# Designing a minibinder for an MmcQ/YjbR family protein

The target was an MmcQ/YjbR family DNA-binding protein from Nocardioides.

Target sequence: MAARRPDPDPSLAVRVAPYALALPGAYEEDAWTGLRWRVRGRTFAHVMALHHADAVARLGAAPDAVVTVVRLRCVGPERAALAAIGQPYLPADDDEVLSVVLGPDTDWEEVGELVTESWRVLAPARLVAELDTGPGP

Starting binder sequence: HKSEEEREKELHELLSKELIKQVKLKSAKLPGPTPTDLIFIQRVLRKIKDPDVKPEVLYLFFEAFVERNNLDPSKLIEIKKKYFN

Structure prediction before any mutation:
């Protein structure tokens, strides 16, 4: 039976938002579930909860636990490296997407860095240059 | 006679040393590393410092760094052949 996806923990979404919104051209949207941040219509970060069945099967979570993740663009050998570490990194079916499980032990400095790299991969070069050179004094 | 743990530690040290050389090569190129380059370098260096990170994970970060920065892959290929058949 395909149960409805739970809503993500809003206190965790609030921790992701400043990292995402600091990036040139970034904007926030409510998504069909959770909260997402986009650049030029491409989603570079999306906070959502896992389906309970996935949380149980992949993470050994309690059947009623809400597991909140941030989904990020992450590709190639870096994605493979993070997936090979295991938790908090959780590869998605999409081979260009990696989720990070969020919780009380989250390394928020690293989340911010991963959000930035996801944005960098998707943003046009002019916006990346805006970050890399600054918009000016 | 080396244990498997000793061999793994030695491979971790080899990969760390070689990846640090790649960071230095990137840093020496003109123009130098951008802020987004520095963010990625910072993440890589943290993984080098973590002795619990397995050598195959460090190899993948090495590959990611070489690809991200368009560096010469020759050393990657050599290491893969020798240690990751």
């Amino acid at each position: 039976m395909a149960a409805r996806r739970p809503d993500p923990d809003p206190s965790l979404a609030v921790r992701v938002a400043p990292y995402a919104l600091a990036l040139p051209g970034a904007y926030e949207e409510d998504a069909w579930t959770g909260l997402r941040w986009r650049v030029r219509g491409r989603t570079f970060a999306h906070v959502m909860a896992l389906h309970h069945a996935d949380a149980v099967a992949r993470l050994g979570a309690a059947p009623d636990a809400v597991v909140t993740v941030v989904r990020l663009r992450c590709v190639g050998p870096e994605r493979a490296a993070l997936a090979a570490i295991g938790q908090p990194y959780l590869p998605a079916d999409d081979d260009e997407v990696l989720s990070v499980v969020l919780g009380p032990d989250t390394d928020w400095e690293e989340v911010g860095e991963l959000v930035t790299e996801s944005w960098r991969v998707l943003a046009p070069a002019r916006l990346v240059a805006e970050l890399d050179t600054g918009p000016g004094p | 006679h080396k244990s498997e743990e000793e061999r793994e530690k030695e491979l971790h040290e080899l990969l760390s040393k070689e990846l640090i050389k790649q960071v230095k090569l990137k840093s020496a190129k003109l123009p130098g590393p951008t802020p987004t380059d520095l963010i990625f370098i910072q993440r890589v260096l943290r993984k080098i410092k973590d002795p619990d990170v397995k050598p195959e994970v460090l190899y993948l970060f090495f590959e990611a760094f070489v690809e991200r920065n368009n560096l010469d892959p020759s050393k990657l290929i050599e290491i893969k052949k020798k240690y990751f058949n």

All structures and effects on binding described here were computed predictions, not measurements.

## Step 1: Positions 40, 43 and 61

The starting binder, the first template, received the mutations phenylalanine 40 to glutamine, arginine 43 to glutamine and phenylalanine 61 to tyrosine. Phe40 had rested against target Glu78, and Phe61 against Ala81 and Leu82. Arg43 had formed a salt bridge with target Glu78 while lying against Glu113 and Leu114.

Together, the mutations appeared to impair predicted binding severely. No reliable complex emerged, perhaps because neutral glutamine could not replace the salt bridge.

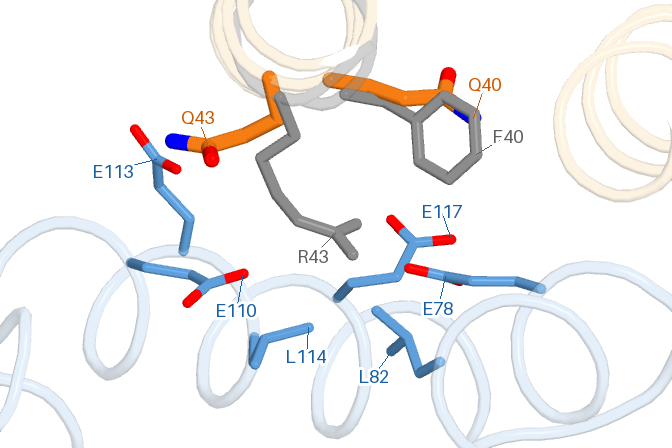
Gln40 and Gln43 overlaid on the template's pose near target Glu78, Glu113 and Leu114, with old side chains gray, new ones orange and target residues blue. Throughout, dashed lines are the polar contacts of just the one model drawn; the discussion ignores those that don't recur across predictions.

## Step 2: Positions 57 and 68

The mutations were valine 57 to threonine and arginine 68 to glutamine. Val57 had nestled against target Ala81, Ala84 and Ile85, while Arg68 had paired with Glu117 beside the like-charged Arg120.

This combination was expected to weaken binding greatly. Its placement was uncertain, and either a hydroxyl on a nonpolar patch or the lost charge pair could have been responsible.

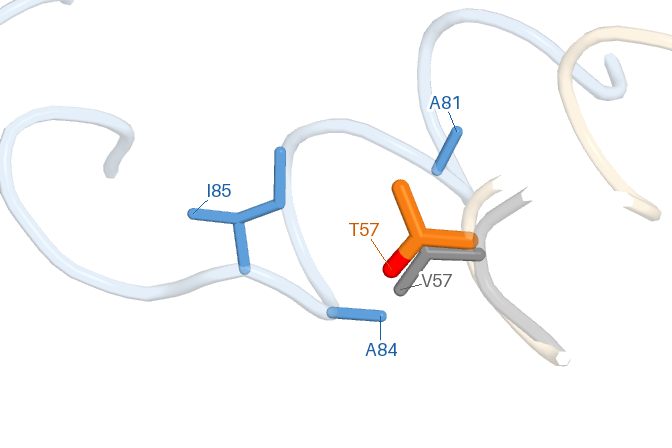
Valine 57 to threonine, overlaid on the template's pose beside target Ala81, Ala84 and Ile85.

## Step 3: Positions 42 and 46

This step changed glutamine 42 to glutamate and arginine 46 to asparagine. Both original residues had engaged target Glu109 and Glu113, Gln42 through hydrogen bonds and Arg46 through salt bridges.

Placed in the template, the pair shifted predicted binding very unfavorably. No dependable pose remained. Adding a negative charge and removing a positive one probably made this acidic patch repulsive.

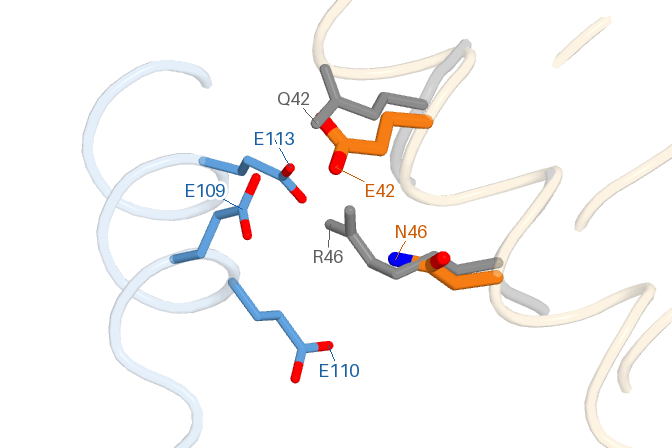
Glutamine 42 to glutamate and arginine 46 to asparagine, near target Glu109, Glu110 and Glu113.

## Step 4: Positions 35, 39 and 60

The mutations were proline 35 to phenylalanine, isoleucine 39 to methionine and leucine 60 to glutamate. Pro35 had touched target Asp132, Ile39 had met Glu113 and Thr116, and Leu60 had covered Ala80 and Ala81.

These changes in the binder weakened modelled binding. Met39 kept the old contacts, and Phe35 reached target Leu131 and made a backbone hydrogen bond to Asp132. However, binder Thr34 lost its hydrogen bond to Asp132, Thr36 lost its packing against Leu131 and Asp132, and Glu60 no longer touched Ala80. The ring may have crowded its neighbors, and glutamate likely suited the alanines poorly.

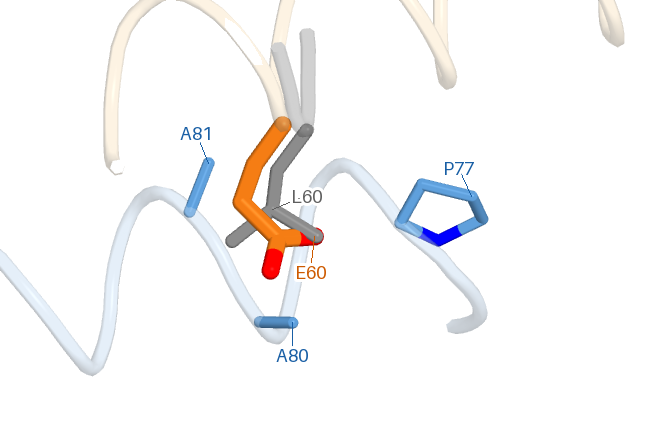
Leucine 60 to glutamate, near target Pro77, Ala80 and Ala81.

## Step 5: Positions 35 and 43

Next came proline 35 to threonine and arginine 43 to glutamate. Pro35 had leaned on target Asp132, and Arg43 had paired with Glu78.

The predicted binding outlook was strongly negative. The binder found no convincing position, plausibly because the reversed charge faced the target's glutamates.

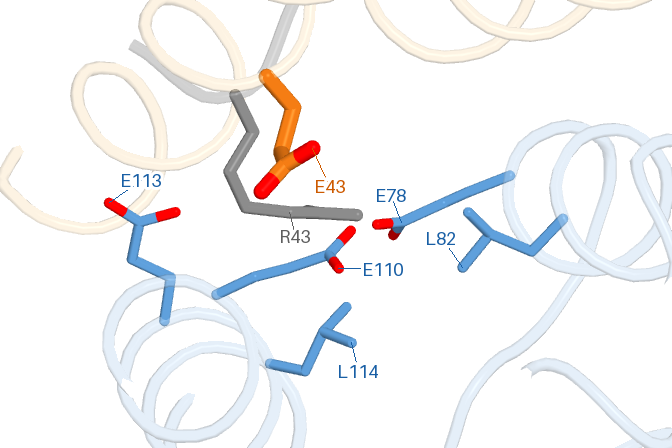
Arginine 43 to glutamate, overlaid on the template's pose near target Glu78, Glu110 and Glu113.

## Step 6: Positions 36 and 42

Here threonine 36 to serine accompanied glutamine 42 to glutamate. Thr36 had fitted against target Arg120, Leu131 and Asp132, hydrogen bonding to the last. Gln42 had bonded to target Glu109 and Glu113.

For this variant, predicted affinity declined steeply, and the pose was unresolved. Serine kept the hydroxyl but lacked threonine's methyl group, which may have loosened the fit, while Glu42 again risked repulsion.

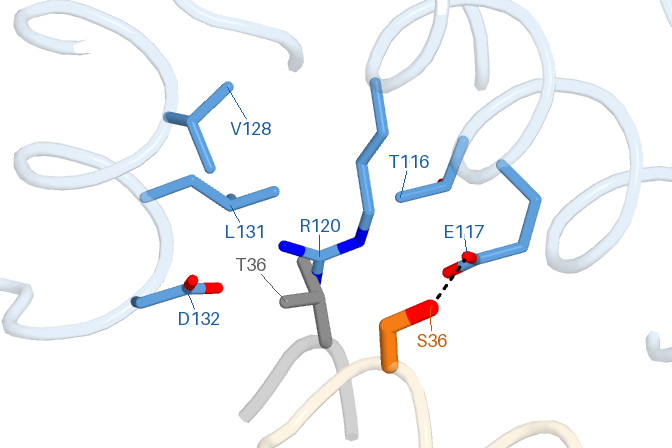
Threonine 36 to serine, near target Arg120, Leu131 and Asp132.

## Step 7: Positions 39 and 60

The mutations were isoleucine 39 to methionine and leucine 60 to proline. Ile39 had contacted target Glu113 and Thr116, and Leu60 had contacted Ala80 and Ala81.

The pair appeared to impair predicted binding badly, leaving no trustworthy complex. Met39 had held its contacts in step 4, so suspicion fell on proline, which lacks a backbone amide hydrogen and could have disrupted the third helix.

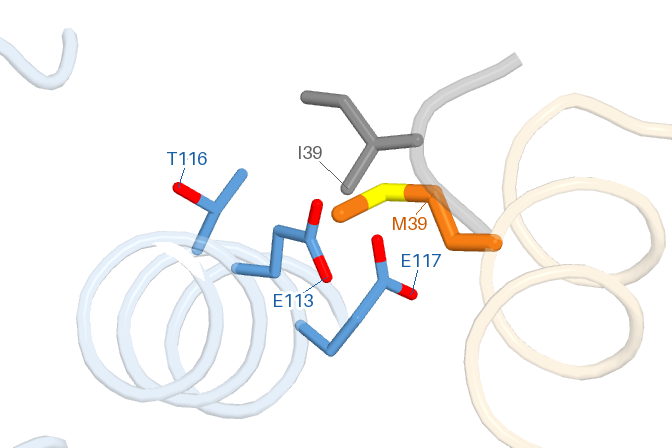
Isoleucine 39 to methionine, near target Glu113, Thr116 and Glu117.

## Step 8: Positions 48 and 56

This step changed isoleucine 48 to alanine, in the second helix, and glutamate 56 to lysine, in the third. Neither original residue had touched the target consistently.

The mutations were expected to improve binding, and the variant became the template. The new residues also lacked lasting target contacts, so the interface did not explain the gain. A more positive binder may have suited the acidic target surface.

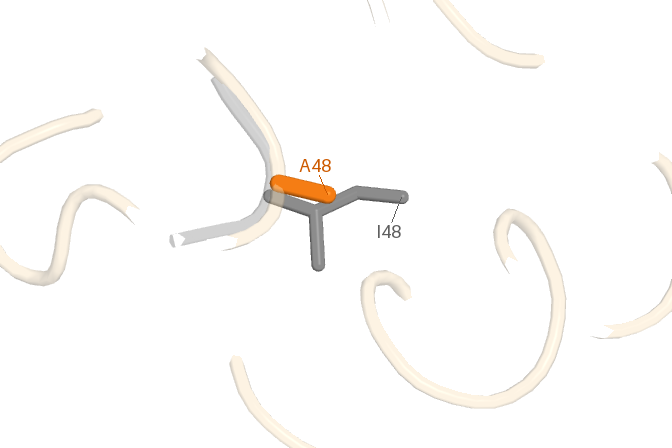
Isoleucine 48 to alanine, with no target residue near enough to draw.

## Step 9: Positions 40 and 43

The mutations were phenylalanine 40 to proline and arginine 43 to tyrosine. Both original residues had met target Glu78, through packing and a salt bridge respectively.

In the template, these changes shifted predicted binding sharply for the worse. No credible pose was found. Proline may have distorted the second helix, and tyrosine offered no positive charge.

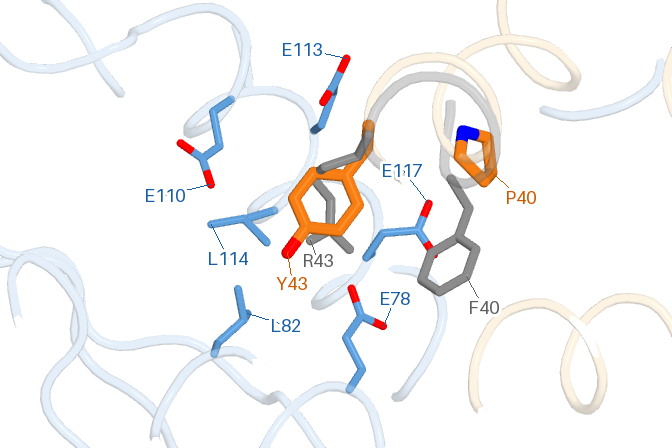
Phenylalanine 40 to proline and arginine 43 to tyrosine, near target Glu78, Glu113 and Leu114.

## Step 10: Positions 46 and 68

This step combined arginine 46 to histidine with arginine 68 to phenylalanine. The arginines had formed salt bridges with target Glu113 and Glu117, respectively.

These replacements in the binder greatly weakened modelled binding and left its placement unclear. Neither the shorter, mostly neutral histidine nor the nonpolar phenylalanine was likely to sustain a charge pair.

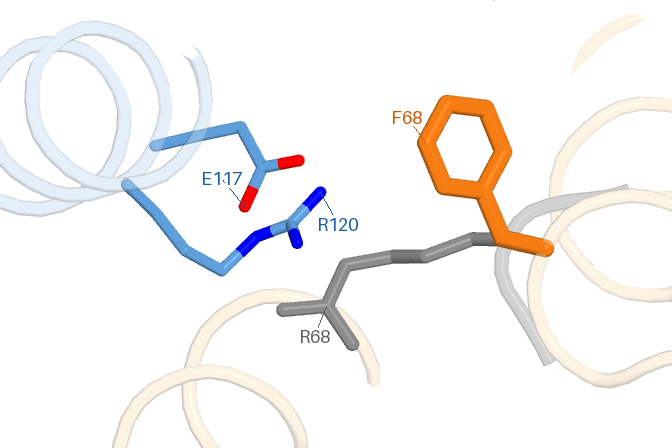
Arginine 68 to phenylalanine, overlaid on the template's pose beside target Glu117 and Arg120.

## Step 11: Positions 40, 42 and 57

The mutations were phenylalanine 40 to histidine, glutamine 42 to glutamate and valine 57 to isoleucine. Phe40 had touched target Glu78, Gln42 had hydrogen bonded to Glu109, and Val57 had sat against Ala81, Ala84 and Ile85.

The computed binding outlook was very poor, with no settled pose. Glu42 was a recurring suspect, although the larger Ile57 might also have crowded its site.

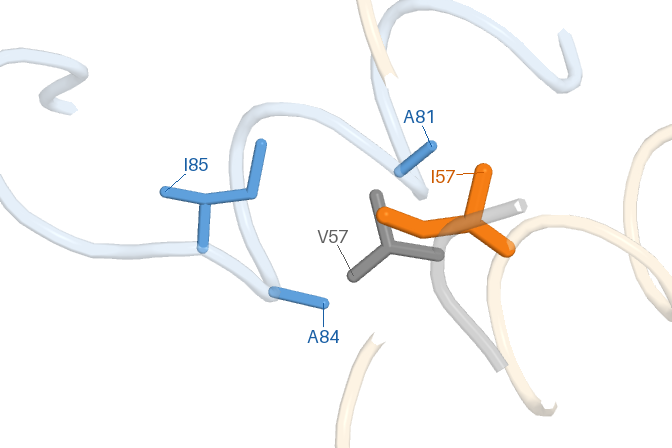
Valine 57 to isoleucine, beside target Ala81, Ala84 and Ile85.

## Step 12: Positions 42, 46 and 63

Next came glutamine 42 to lysine, arginine 46 to asparagine and glutamate 63 to phenylalanine. Gln42 had bonded to target Glu109, Arg46 had paired with Glu113, and Glu63 had rested on Pro77.

For this variant, predicted affinity fell substantially. Lys42 formed salt bridges with target Glu109 and Glu113, and Phe63 stayed on Pro77, but Asn46 had no stable target contact. A nearby positive charge apparently could not make up for Arg46, though Lys42 or Phe63 may have carried its own cost.

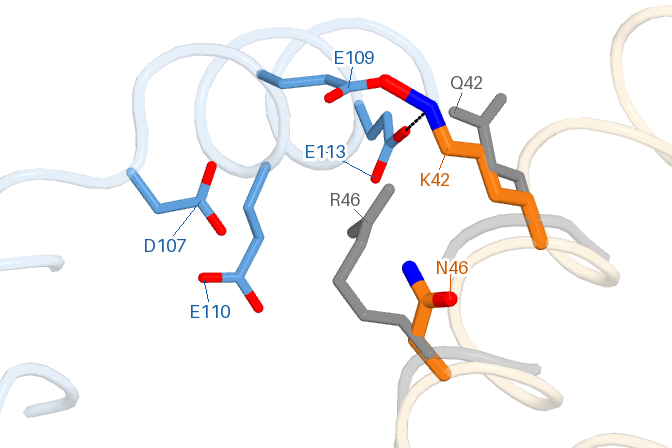
Glutamine 42 to lysine and arginine 46 to asparagine, near target Glu109, Glu110 and Glu113.

## Step 13: Positions 34 and 43

The mutations were threonine 34 to serine and arginine 43 to glutamate. Thr34, in a loop, had hydrogen bonded to target Asp132, and Arg43 had paired with Glu78.

The combination appeared to impair predicted binding heavily, and no reliable arrangement emerged. The charge reversal shared with step 5 seemed a likelier cause than the conservative serine.

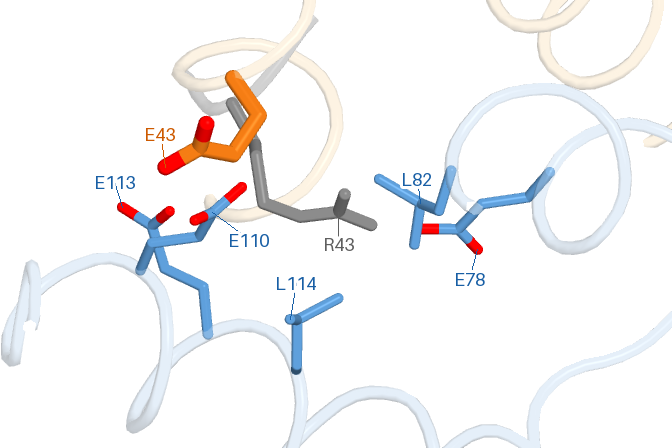
Arginine 43 to glutamate, overlaid on the template's pose near target Glu78, Glu113 and Leu114.

## Step 14: Positions 36 and 60

This step changed threonine 36 to alanine and leucine 60 to lysine. Thr36 had met target Arg120, Leu131 and Asp132, while Leu60 had covered Ala80 and Ala81.

The pair was expected to weaken binding markedly, and the complex was poorly defined. Alanine lacked threonine's hydroxyl and bulk, and lysine probably matched the nonpolar surface poorly.

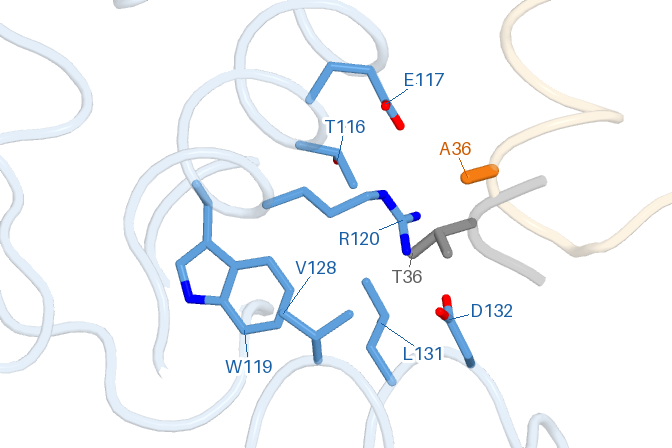
Threonine 36 to alanine, near target Arg120, Leu131 and Asp132.

## Step 15: Positions 35, 42 and 63

The mutations were proline 35 to isoleucine, glutamine 42 to asparagine and glutamate 63 to glutamine. Pro35 had touched target Asp132, Gln42 had bonded to Glu109, and Glu63 had lain against Pro77.

Placed in the template, the set shifted predicted binding favorably and was carried forward. Ile35 packed against target Leu131 and Asp132 and made a backbone hydrogen bond to Asp132, although binder Thr34 lost its own bond there. Asn42 bonded to target Glu113, and Gln63 remained on Pro77. Unlike in step 4, Thr36 kept its packing. Added nonpolar contact and reduced negative charge may both have helped.

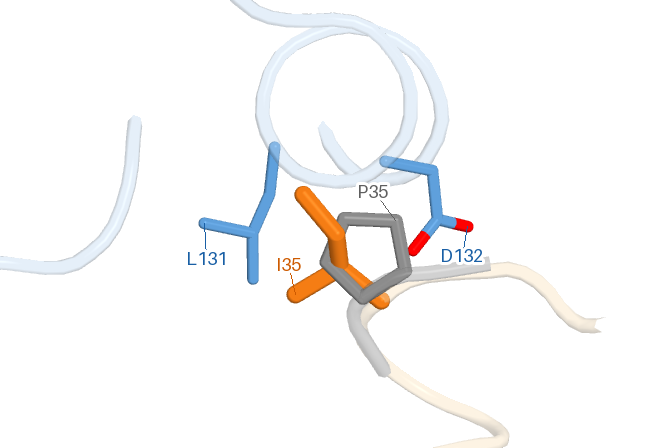
Proline 35 to isoleucine, beside target Leu131 and Asp132.

## Step 16: Positions 40 and 47

Here phenylalanine 40 to histidine accompanied lysine 47 to arginine. In this template, Phe40 had only grazed target Glu78 and Glu117, and Lys47 had paired with Glu110.

These changes in the binder strengthened modelled binding, giving a new template. His40 hydrogen bonded to target Glu78, Arg47 kept the salt bridge while bonding to Tyr89, and binder Phe61 gained contact with Ile85. Both new side chains plausibly suited their polar surroundings better, which suggested that His40 had not been the main problem in step 11.

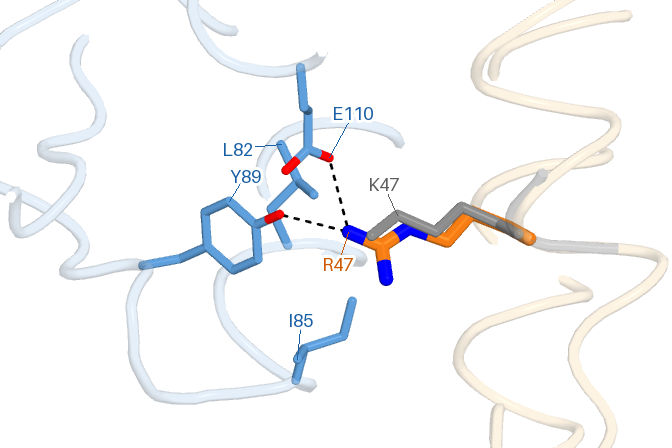
Lysine 47 to arginine, near target Ile85, Tyr89 and Glu110.

## Step 17: Positions 39 and 46

The mutations were isoleucine 39 to tyrosine and arginine 46 to histidine. Ile39 had rested against target Glu113, and Arg46 had formed salt bridges with Glu109 and Glu113.

The predicted binding outlook was decidedly negative, with no convincing pose. Losing Arg46 was again a plausible cause, and tyrosine may have been too bulky.

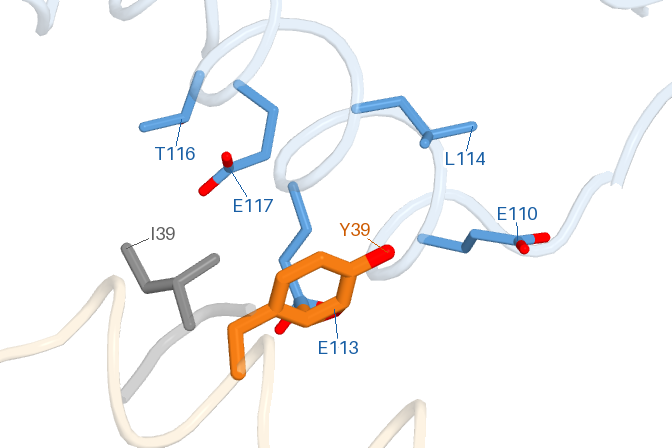
Isoleucine 39 to tyrosine, near target Glu113, Thr116 and Glu117.

## The final design and what the predictions favored

The best design was the template from step 16, carrying the mutations of steps 8, 15 and 16. It was predicted to bind far better than the starting binder, with a confidently modelled interface that again included binder Thr34's hydrogen bond to target Asp132.

Final binder sequence: HKSEEEREKELHELLSKELIKQVKLKSAKLPGPTITDLIHINRVLRRAKDPDVKPKVLYLFFQAFVERNNLDPSKLIEIKKKYFN

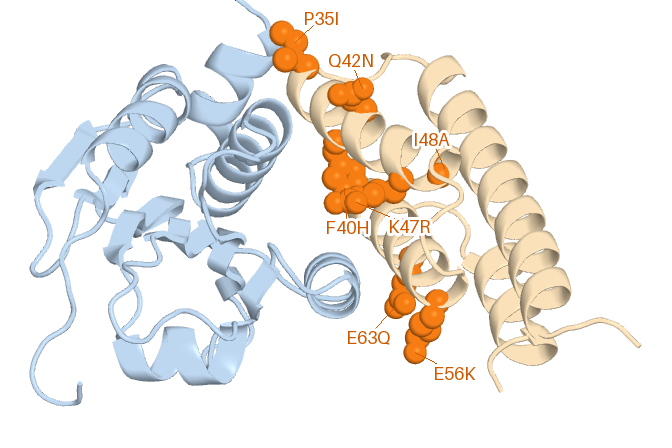
The final complex, with the target pale blue, the binder pale orange and side chains that differ from the start shown as orange spheres.

Because mutations always came in groups, each positional preference remained an inference. The predictions chiefly favored long, positive side chains facing the target's glutamates: Arg43 at Glu78, Arg46 at Glu109 and Glu113, Arg47 at Glu110 and Tyr89, and Arg68 at Glu117. Between them, binder His40 and Asn42 supplied hydrogen bonds, and Ile39 supplied packing.

Nonpolar contacts flanked this center. Binder Thr34, Ile35 and Thr36 combined packing and hydrogen bonding around target Leu131 and Asp132. Binder Val57, Leu60 and Phe61 covered the patch formed by target Ala80, Ala81, Leu82, Ala84 and Ile85, while Gln63, Ala64 and Glu67 lay against Pro77.

The predictions argued against replacing the binder's arginines at 43, 46 or 68, placing glutamate at 42 or 43, shrinking Thr36, putting a charge at 60, or introducing proline within either contacting helix.